# Substitutions in a minibinder against a LexA family protein

The starting design was a helical minibinder of 73 residues, aimed at a LexA family protein from Gammaproteobacteria. All structures and effects on binding described here were computed, not measured.

Target sequence: MRNPHLLAPPPKEPPSPILALPVVSCGFPSPAEEFSEPQPSLDSIAIQRPAATYLLRAGGDSMIGAGIYPDDVLVVDRSLTAKHYDIVIAVVDGEMTCKRLLIEGSTVVLHSENPAYPDIRLKSGSELSIWGVCAFNLHCLTRLSRR

Starting design: MLEEIRELMRFDKSLTKEDLKGPDGKMFRVMMRMLRRMIREGEPDEEIQQVINVLRMIKRDIEREREERRRRQ

Predicted complex (target, then binder):
Amino acid sequence: MRNPHLLAPPPKEPPSPILALPVVSCGFPSPAEEFSEPQPSLDSIAIQRPAATYLLRAGGDSMIGAGIYPDDVLVVDRSLTAKHYDIVIAVVDGEMTCKRLLIEGSTVVLHSENPAYPDIRLKSGSELSIWGVCAFNLHCLTRLSRR
Amino acid sequence: MLEEIRELMRFDKSLTKEDLKGPDGKMFRVMMRMLRRMIREGEPDEEIQQVINVLRMIKRDIEREREERRRRQ
């Protein structure tokens, strides 16, 4: 399903770099004496392996068809082994990118979930390094102007 | 912030061929290029600090990998 709010054509340039964010703890404190029950936190939902989890900001709209919009926060789990159809953070020829991984026999394709963007087909001599697997994305549904 | 940037720049120069074979070394190099561009273009300090924090986490991962390599030798 296409995003009906695209106001300008996507750029034809290479994919925008993903802005990095520090690891953010979204949970409430769980002091032993405050309550008899722990409070739930976003960390308990989205961060299954905190030591292997990074939060990165999506920089472009090449994955909008997968529900990843600009400025979304990607929950990247570096403990996962990338499989066919996973959304990955990869470094290709010195550039960071977020794409869907397609493994077709011996061919690897980094696929954009936006028809305005071409696939990245990995040729002989291209360097691919998969850095992590995107497990969740956090898409803000309100306007939060106080930060 | 300035001292953190200097530390990261020194670490960038210290990366070995072994470090750069793995995804952490490659990612560190890419994000250092992003950091240098953000500083050059005068991006907000808060945005720059966020990139610094991720780079420091990746640096610790690389340091852990270096230690593991030394223990296996």

The binder laid its third and fourth helices against a site made largely of strands. Helix 3 covered the target's Val91, Met96 and Trp131, with salt bridges to Arg78, Glu95 and Glu127. Helix 4 met the target's Tyr54 and also reached Trp131 and Arg78. Below, substituted residues always belong to the binder, and the partners they touch belong to the target.

## 1. Lys26His

Lys26, in helix 3, lay against the target's Val91 and Ser129 and formed a salt bridge with Glu127. With histidine there, the design ranked lower than the start and was dropped. His26 still touched Val91 and Ser129, but the shorter, mostly neutral side chain gave up the salt bridge, probably without packing well enough to compensate.

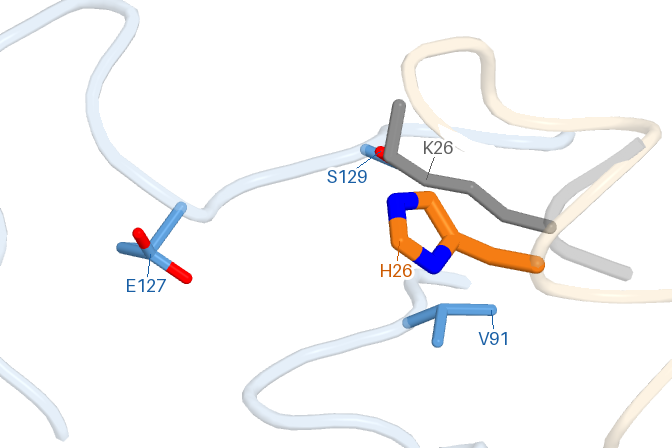
Lys26His beside Val91, Glu127 and Ser129, with the old side chain in gray, the new one in orange and target residues in blue. Throughout, dashed lines are the polar contacts of just the one model drawn; the discussion ignores those that don't recur across predictions.

## 2. Asp24Trp

Asp24, also in helix 3, paired with the target's Arg78 and hydrogen-bonded to Trp131. The calculation strongly disfavored tryptophan, and the start was kept. No reliable binding pose emerged. A bulky, uncharged indole presumably could not replace a small carboxylate suited to both partners.

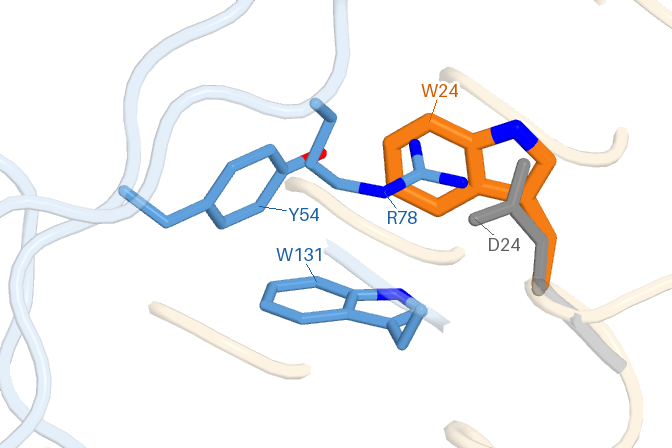
Asp24Trp laid onto the earlier pose, near target Tyr54, Arg78 and Trp131.

## 3. Lys26His + Met27Ile + Gln50Glu + Asn53Ala

Besides Lys26, this changed Met27, which nestled against the target's Val91, Met96 and Trp131. In helix 4, Gln50 grazed the target's Arg57, and Asn53 had no lasting partner. The design was predicted to bind much worse and was discarded. Its placement was uncertain. His26 had already been costly alone, and branched isoleucine may have lacked methionine's reach, but the other substitutions' shares could not be separated.

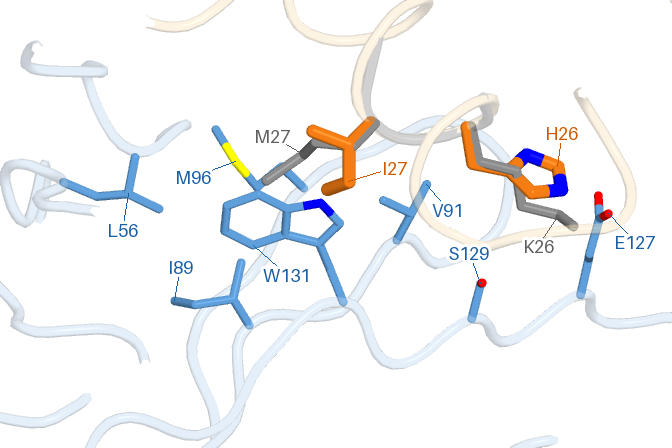
Met27Ile and Lys26His laid onto the earlier pose, with target residues including Val91, Met96, Glu127 and Trp131.

## 4. Gly22Asn + Pro23Ala + Gln50Leu + Ile58Lys

Gly22 sat in a loop with no regular contact, and Gln50 was peripheral, while Pro23 and Ile58 both rested on the target's Trp131. Predicted affinity fell sharply, so the start stayed in place. The complex could not be modelled with confidence. Trimming one nonpolar neighbor of Trp131 and charging another was a plausible cause, though neither change was tested alone.

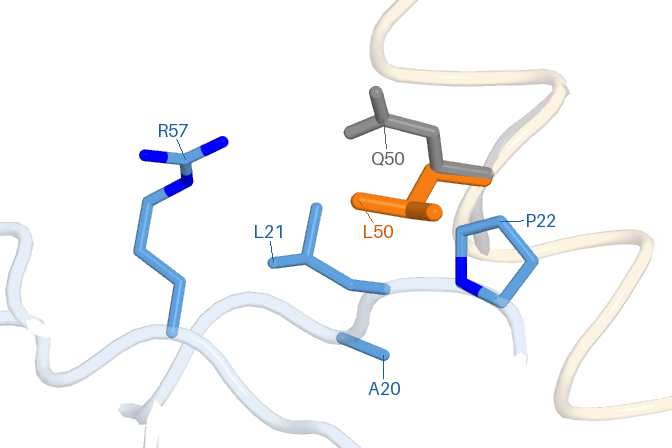
Gln50Leu laid onto the earlier pose, near target Ala20, Leu21, Pro22 and Arg57.

## 5. Met27Ala + Val30Thr + Met34Trp + Asn53Asp

Met27 and Val30 shared the target's Val91 and Met96, with Met27 also reaching Trp131 and Val30 reaching Gly94. Met34 only brushed Met96, and Asn53 had no stable contact. This combination ranked lower and was set aside. It gave no dependable pose. Shrinking Met27 may have left the hydrophobic patch poorly covered, although the other substitutions could also have contributed.

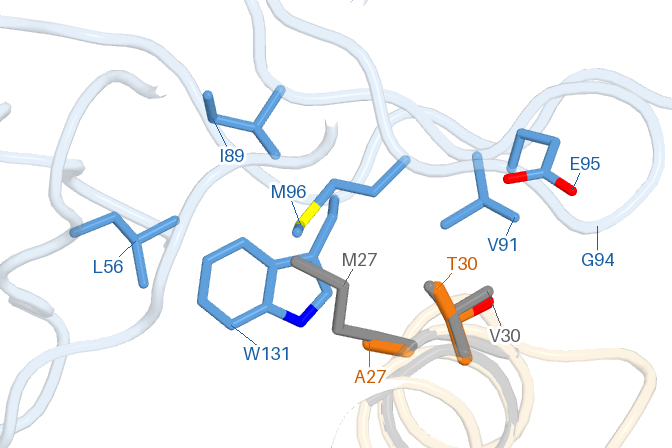
Val30Thr and Met27Ala laid onto the earlier pose, with target residues including Val91, Gly94, Met96 and Trp131.

## 6. Asp24Met + Arg37Trp + Val54Ser + Met57Ile

Asp24 held the target's Arg78 and Trp131, whereas Arg37 had no consistent partner. In helix 4, Val54 skimmed the target's Tyr54 and Met57 leaned on it. The design ranked far lower and was not kept. Its binding mode was unresolved. Losing the Asp24 carboxylate was one suspect, as in design 2, but weaker packing around Tyr54 was another.

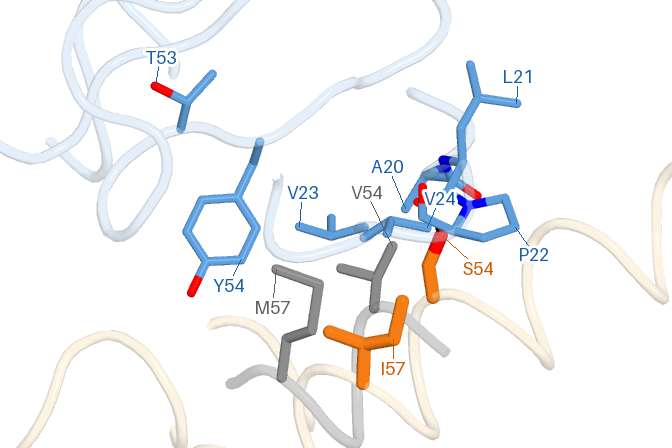
Val54Ser and Met57Ile, with target residues including Val23, Val24, Thr53 and Tyr54.

## 7. Met57Arg

The binder's Met57 offered only packing against the target's Tyr54. With arginine, the design was predicted to bind better, and it became the best design so far. The new side chain still lay on Tyr54 and added hydrogen bonds to the target backbone at Pro50, Ala51 and Thr53. Arginine likely suited this spot because its long stem could pack like methionine while its tip donated hydrogen bonds to backbone carbonyls.

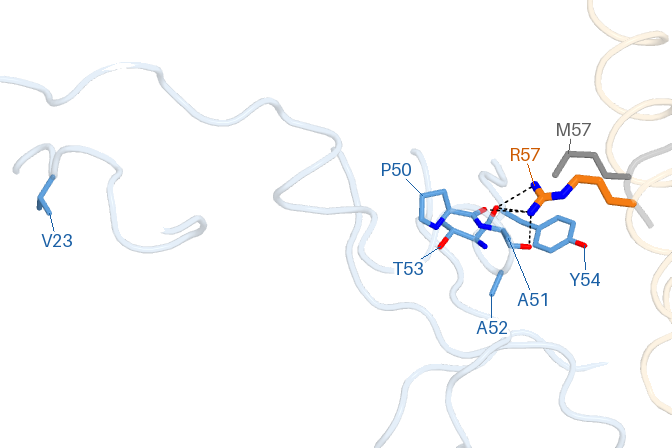
Met57Arg, with target residues including Pro50, Ala51, Thr53 and Tyr54.

## 8. Ile58Leu

Ile58, in helix 4, sat against the target's Trp131. Leucine left the ranking essentially unchanged, so design 7 remained the best design so far. Leu58 touched Tyr54 as well as Trp131, with no evident gain. Either aliphatic shape seemed adequate beside these aromatic rings.

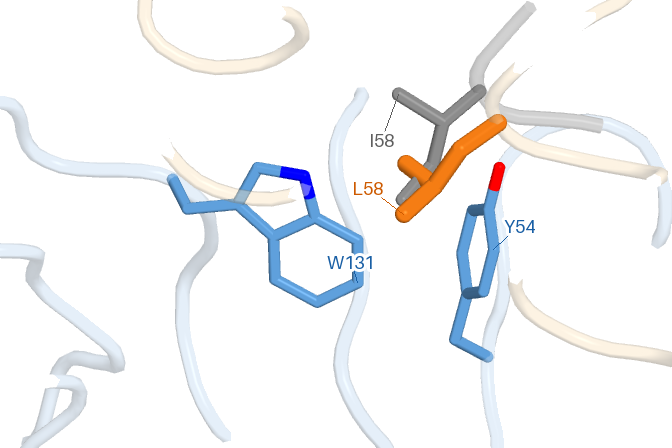
Ile58Leu beside target Tyr54 and Trp131.

## 9. Lys21Arg

Lys21, in helix 2, made only glancing contact with the target's Glu127 and Ser129. Predicted affinity stayed about level, and the substitution was not adopted. Arg21 just grazed Ser129, as might be expected of a conservative swap at the rim. The binder's Arg57 also lost its hydrogen bond to the target's Pro50, apparently at little cost.

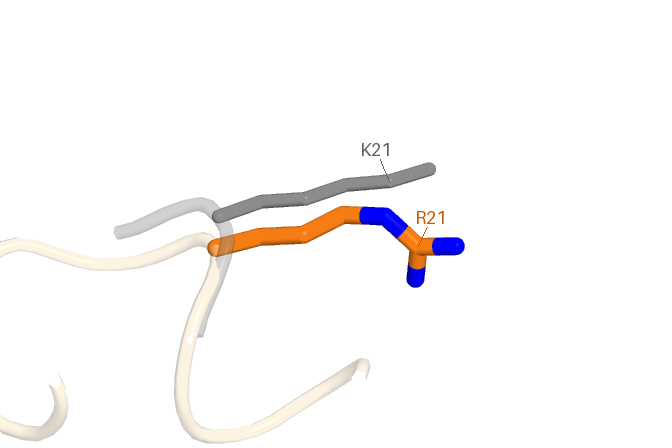
Lys21Arg, with no target residue near enough to be drawn.

## 10. Pro23Tyr

In design 7, Pro23 began helix 3 and rested on the target's Ser129 and Trp131. Tyrosine was heavily disfavored by the calculation, and proline stayed. Tyr23 lay against Ser129 and Ile130 but no longer Trp131, suggesting that it was too large for proline's niche. The binder's Arg57 again let go of the target's Pro50, though design 9 had tolerated that.

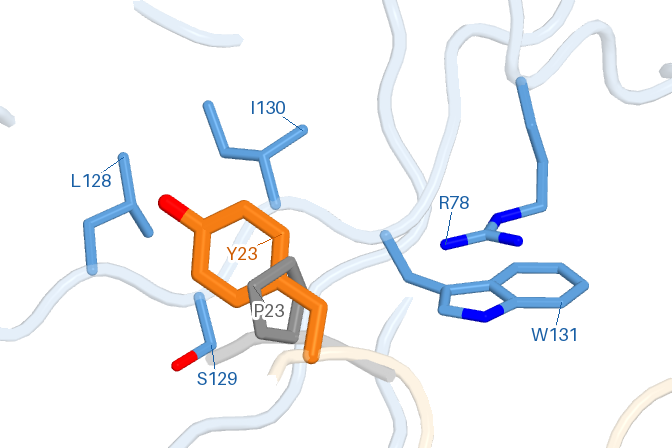
Pro23Tyr, with target residues including Ser129, Ile130 and Trp131.

## 11. Pro23Met

The same proline, lying on the target's Ser129 and Trp131, was next replaced by methionine. This design ranked lower than design 7 and was dropped. Met23 also traded Trp131 for Ile130, and the binder's Lys26 lost both its packing and a hydrogen bond with the target's Ser129. Even a flexible side chain seemed to fit less well than the compact ring.

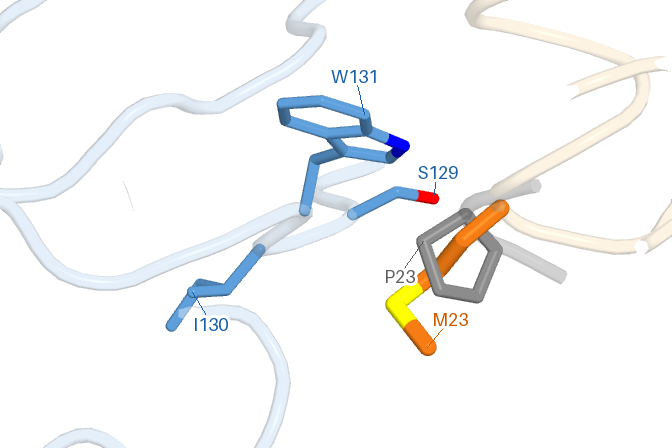
Pro23Met near target Ser129, Ile130 and Trp131.

## 12. Lys26Ile + Arg33Lys + Met34Gly + Asp61Asn

Lys26 touched the target's Val91, hydrogen-bonded to Ser129 and paired with Glu127. Arg33 bonded to the Gly94 backbone and paired with Glu95, while Met34 brushed Met96. Asp61, in helix 4, hydrogen-bonded to Tyr54 and paired with Arg78. Together the substitutions raised predicted affinity, making this the best design so far.

Ile26 packed against the target's Val91 and Ser129, Lys33 kept the bond to Gly94, Asn61 kept the bond to Tyr54, and Gly34 had no lasting contact. The salt bridges from positions 26, 33 and 61 were all gone, so the contacts did not readily explain the gain. Isoleucine may have suited the nonpolar Val91, but no single substitution could be credited.

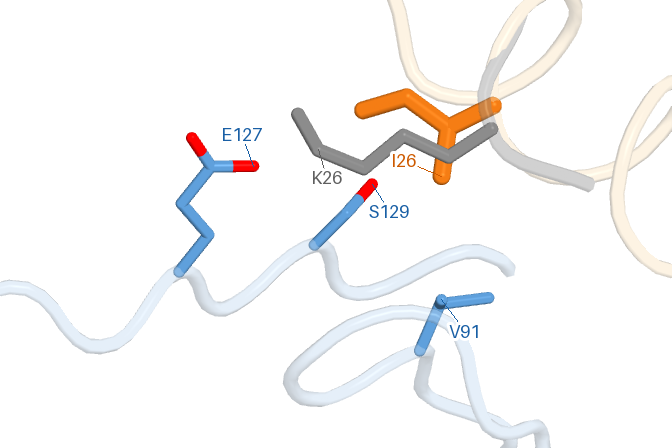
Lys26Ile beside target Val91, Glu127 and Ser129.

## 13. Pro23Tyr + Met27Leu + Glu46Gln + Val54Ile

In design 12, Pro23 touched the target's Trp131, and Met27 spanned Val91, Met96 and Trp131. Val54 now packed against the target's Tyr54, while Glu46 had no regular partner. The variant was predicted to bind far worse and was discarded. No convincing pose was found. Tyr23 had been very costly alone and could account for the drop, leaving the conservative changes hard to judge.

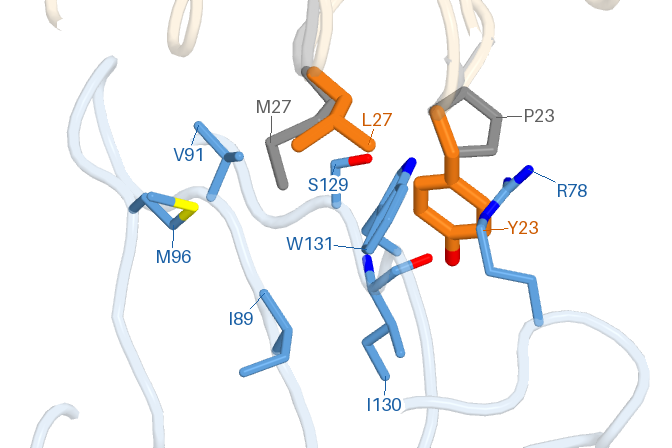
Met27Leu and Pro23Tyr laid onto the earlier pose, with target residues including Val91, Met96, Ser129 and Trp131.

## 14. Arg57Val

The binder's Arg57 lay along the target's Tyr54 and bonded to the backbone of Pro50, Ala51 and Thr53. Valine ranked much lower, so design 12 was retained. The binder could no longer be placed reliably. Valine lacked both the length of methionine or arginine and any side-chain hydrogen bond donor, which probably explained the loss.

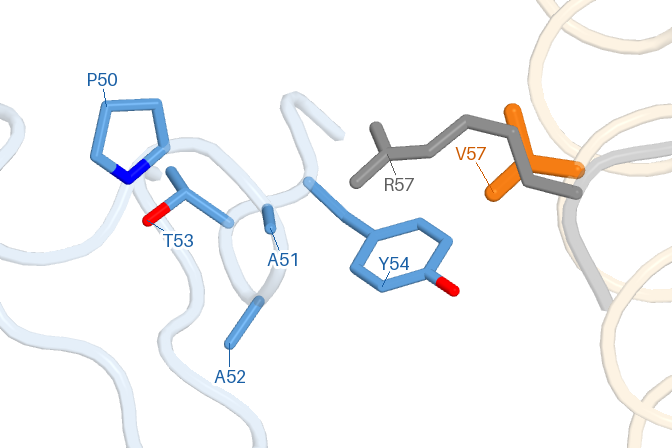
Arg57Val, with target residues including Pro50, Ala51, Thr53 and Tyr54.

## 15. Val30Ala

Val30, in helix 3, pressed against the target's Val91, Gly94 and Met96. The calculation favored alanine, and this became the best design so far. Ala30 touched only Val91, while the binder's Arg37 gained a salt bridge with the target's Glu95. The smaller side chain may have let the helix settle more comfortably, and alanine is also a better helix former than valine.

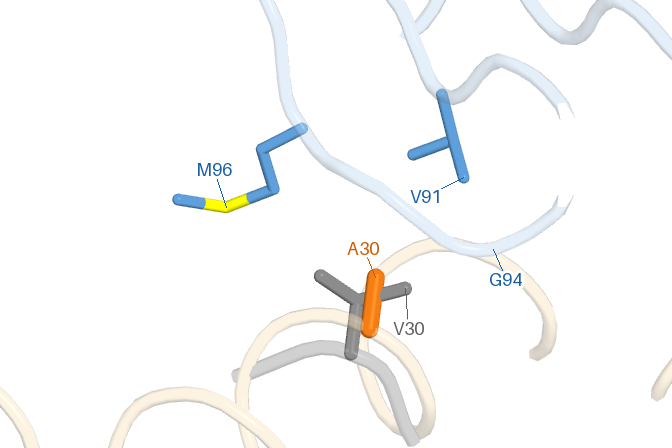
Val30Ala beside target Val91, Gly94 and Met96.

## 16. Gln50Glu

By this stage Gln50, in helix 4, had no persistent target contact. Glutamate made no appreciable difference to predicted affinity, and design 15 stayed ahead as the one carried forward. Glu50 formed salt bridges with the target's Arg57 and Arg146. The binder's Glu47 also packed and paired with target Arg146, and its Lys33 paired with target Glu95. However, Pro23 came off the target's Trp131 and Met27 off its Val91, so new charge pairs may have been offset by lost packing.

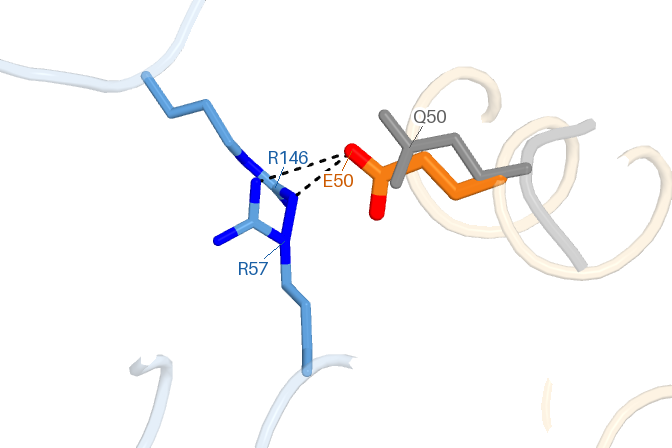
Gln50Glu near target Arg57 and Arg146.

## 17. Ala30Gly

Ala30 rested its methyl group on the target's Val91. Removing that group lowered predicted affinity steeply, and alanine was kept. Gly30 lost Val91 and only skimmed Gly94 and Met96. The position probably needed a little nonpolar bulk, and glycine may also have loosened the helix.

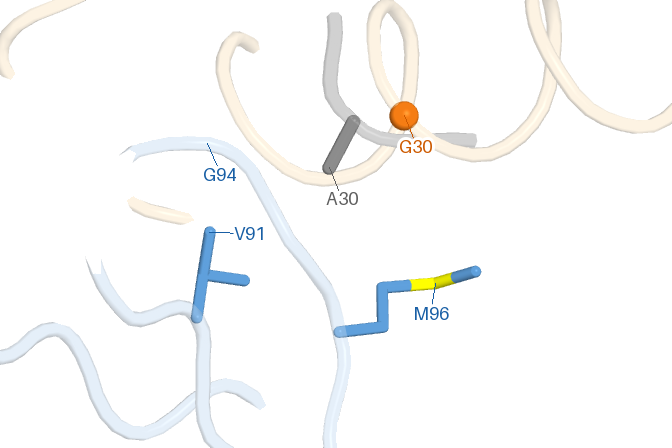
Ala30Gly beside target Val91, Gly94 and Met96.

## The final design and what the target wants

Design 15 was the best overall, ranking far higher than the start with a confidently modelled interface. It carried Lys26Ile + Val30Ala + Arg33Lys + Met34Gly + Met57Arg + Asp61Asn.

Final design: MLEEIRELMRFDKSLTKEDLKGPDGIMFRAMMKGLRRMIREGEPDEEIQQVINVLRRIKRNIEREREERRRRQ

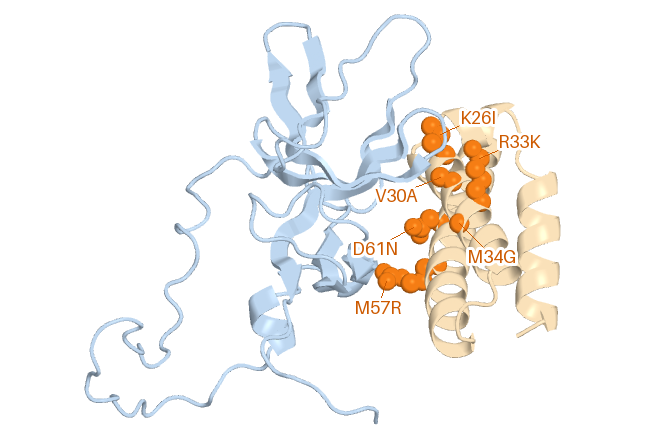
The final complex, with the target in pale blue, the binder in pale orange and side chains that differ from the start as orange spheres.

The predictions favored closely fitted nonpolar cover for the target's Val91, Met96 and Trp131, supplied by the binder's Pro23, Ile26, Met27, Ala30, Met31 and Ile58. Position 23 preferred compact proline to larger residues. Position 30 preferred alanine, with valine apparently too big and glycine too small, while position 58 accepted isoleucine or leucine. Every design that replaced Met27 ranked lower, although it was never changed alone.

The favored polar contacts came from the binder's Asp24, engaging the target's Arg78 and Trp131, and its Arg57, lying on the target's Tyr54 and reaching the backbone of Ala51 and Thr53. The binder's Val54 and Asn61 also met Tyr54, and its Arg37 paired with the target's Glu95.

The calculations argued against bulk at binder position 23, large uncharged residues at 24, histidine at 26, glycine at 30 and a short branched side chain at 57. Extra salt bridges at the rim brought no predicted gain when central packing was lost along the way.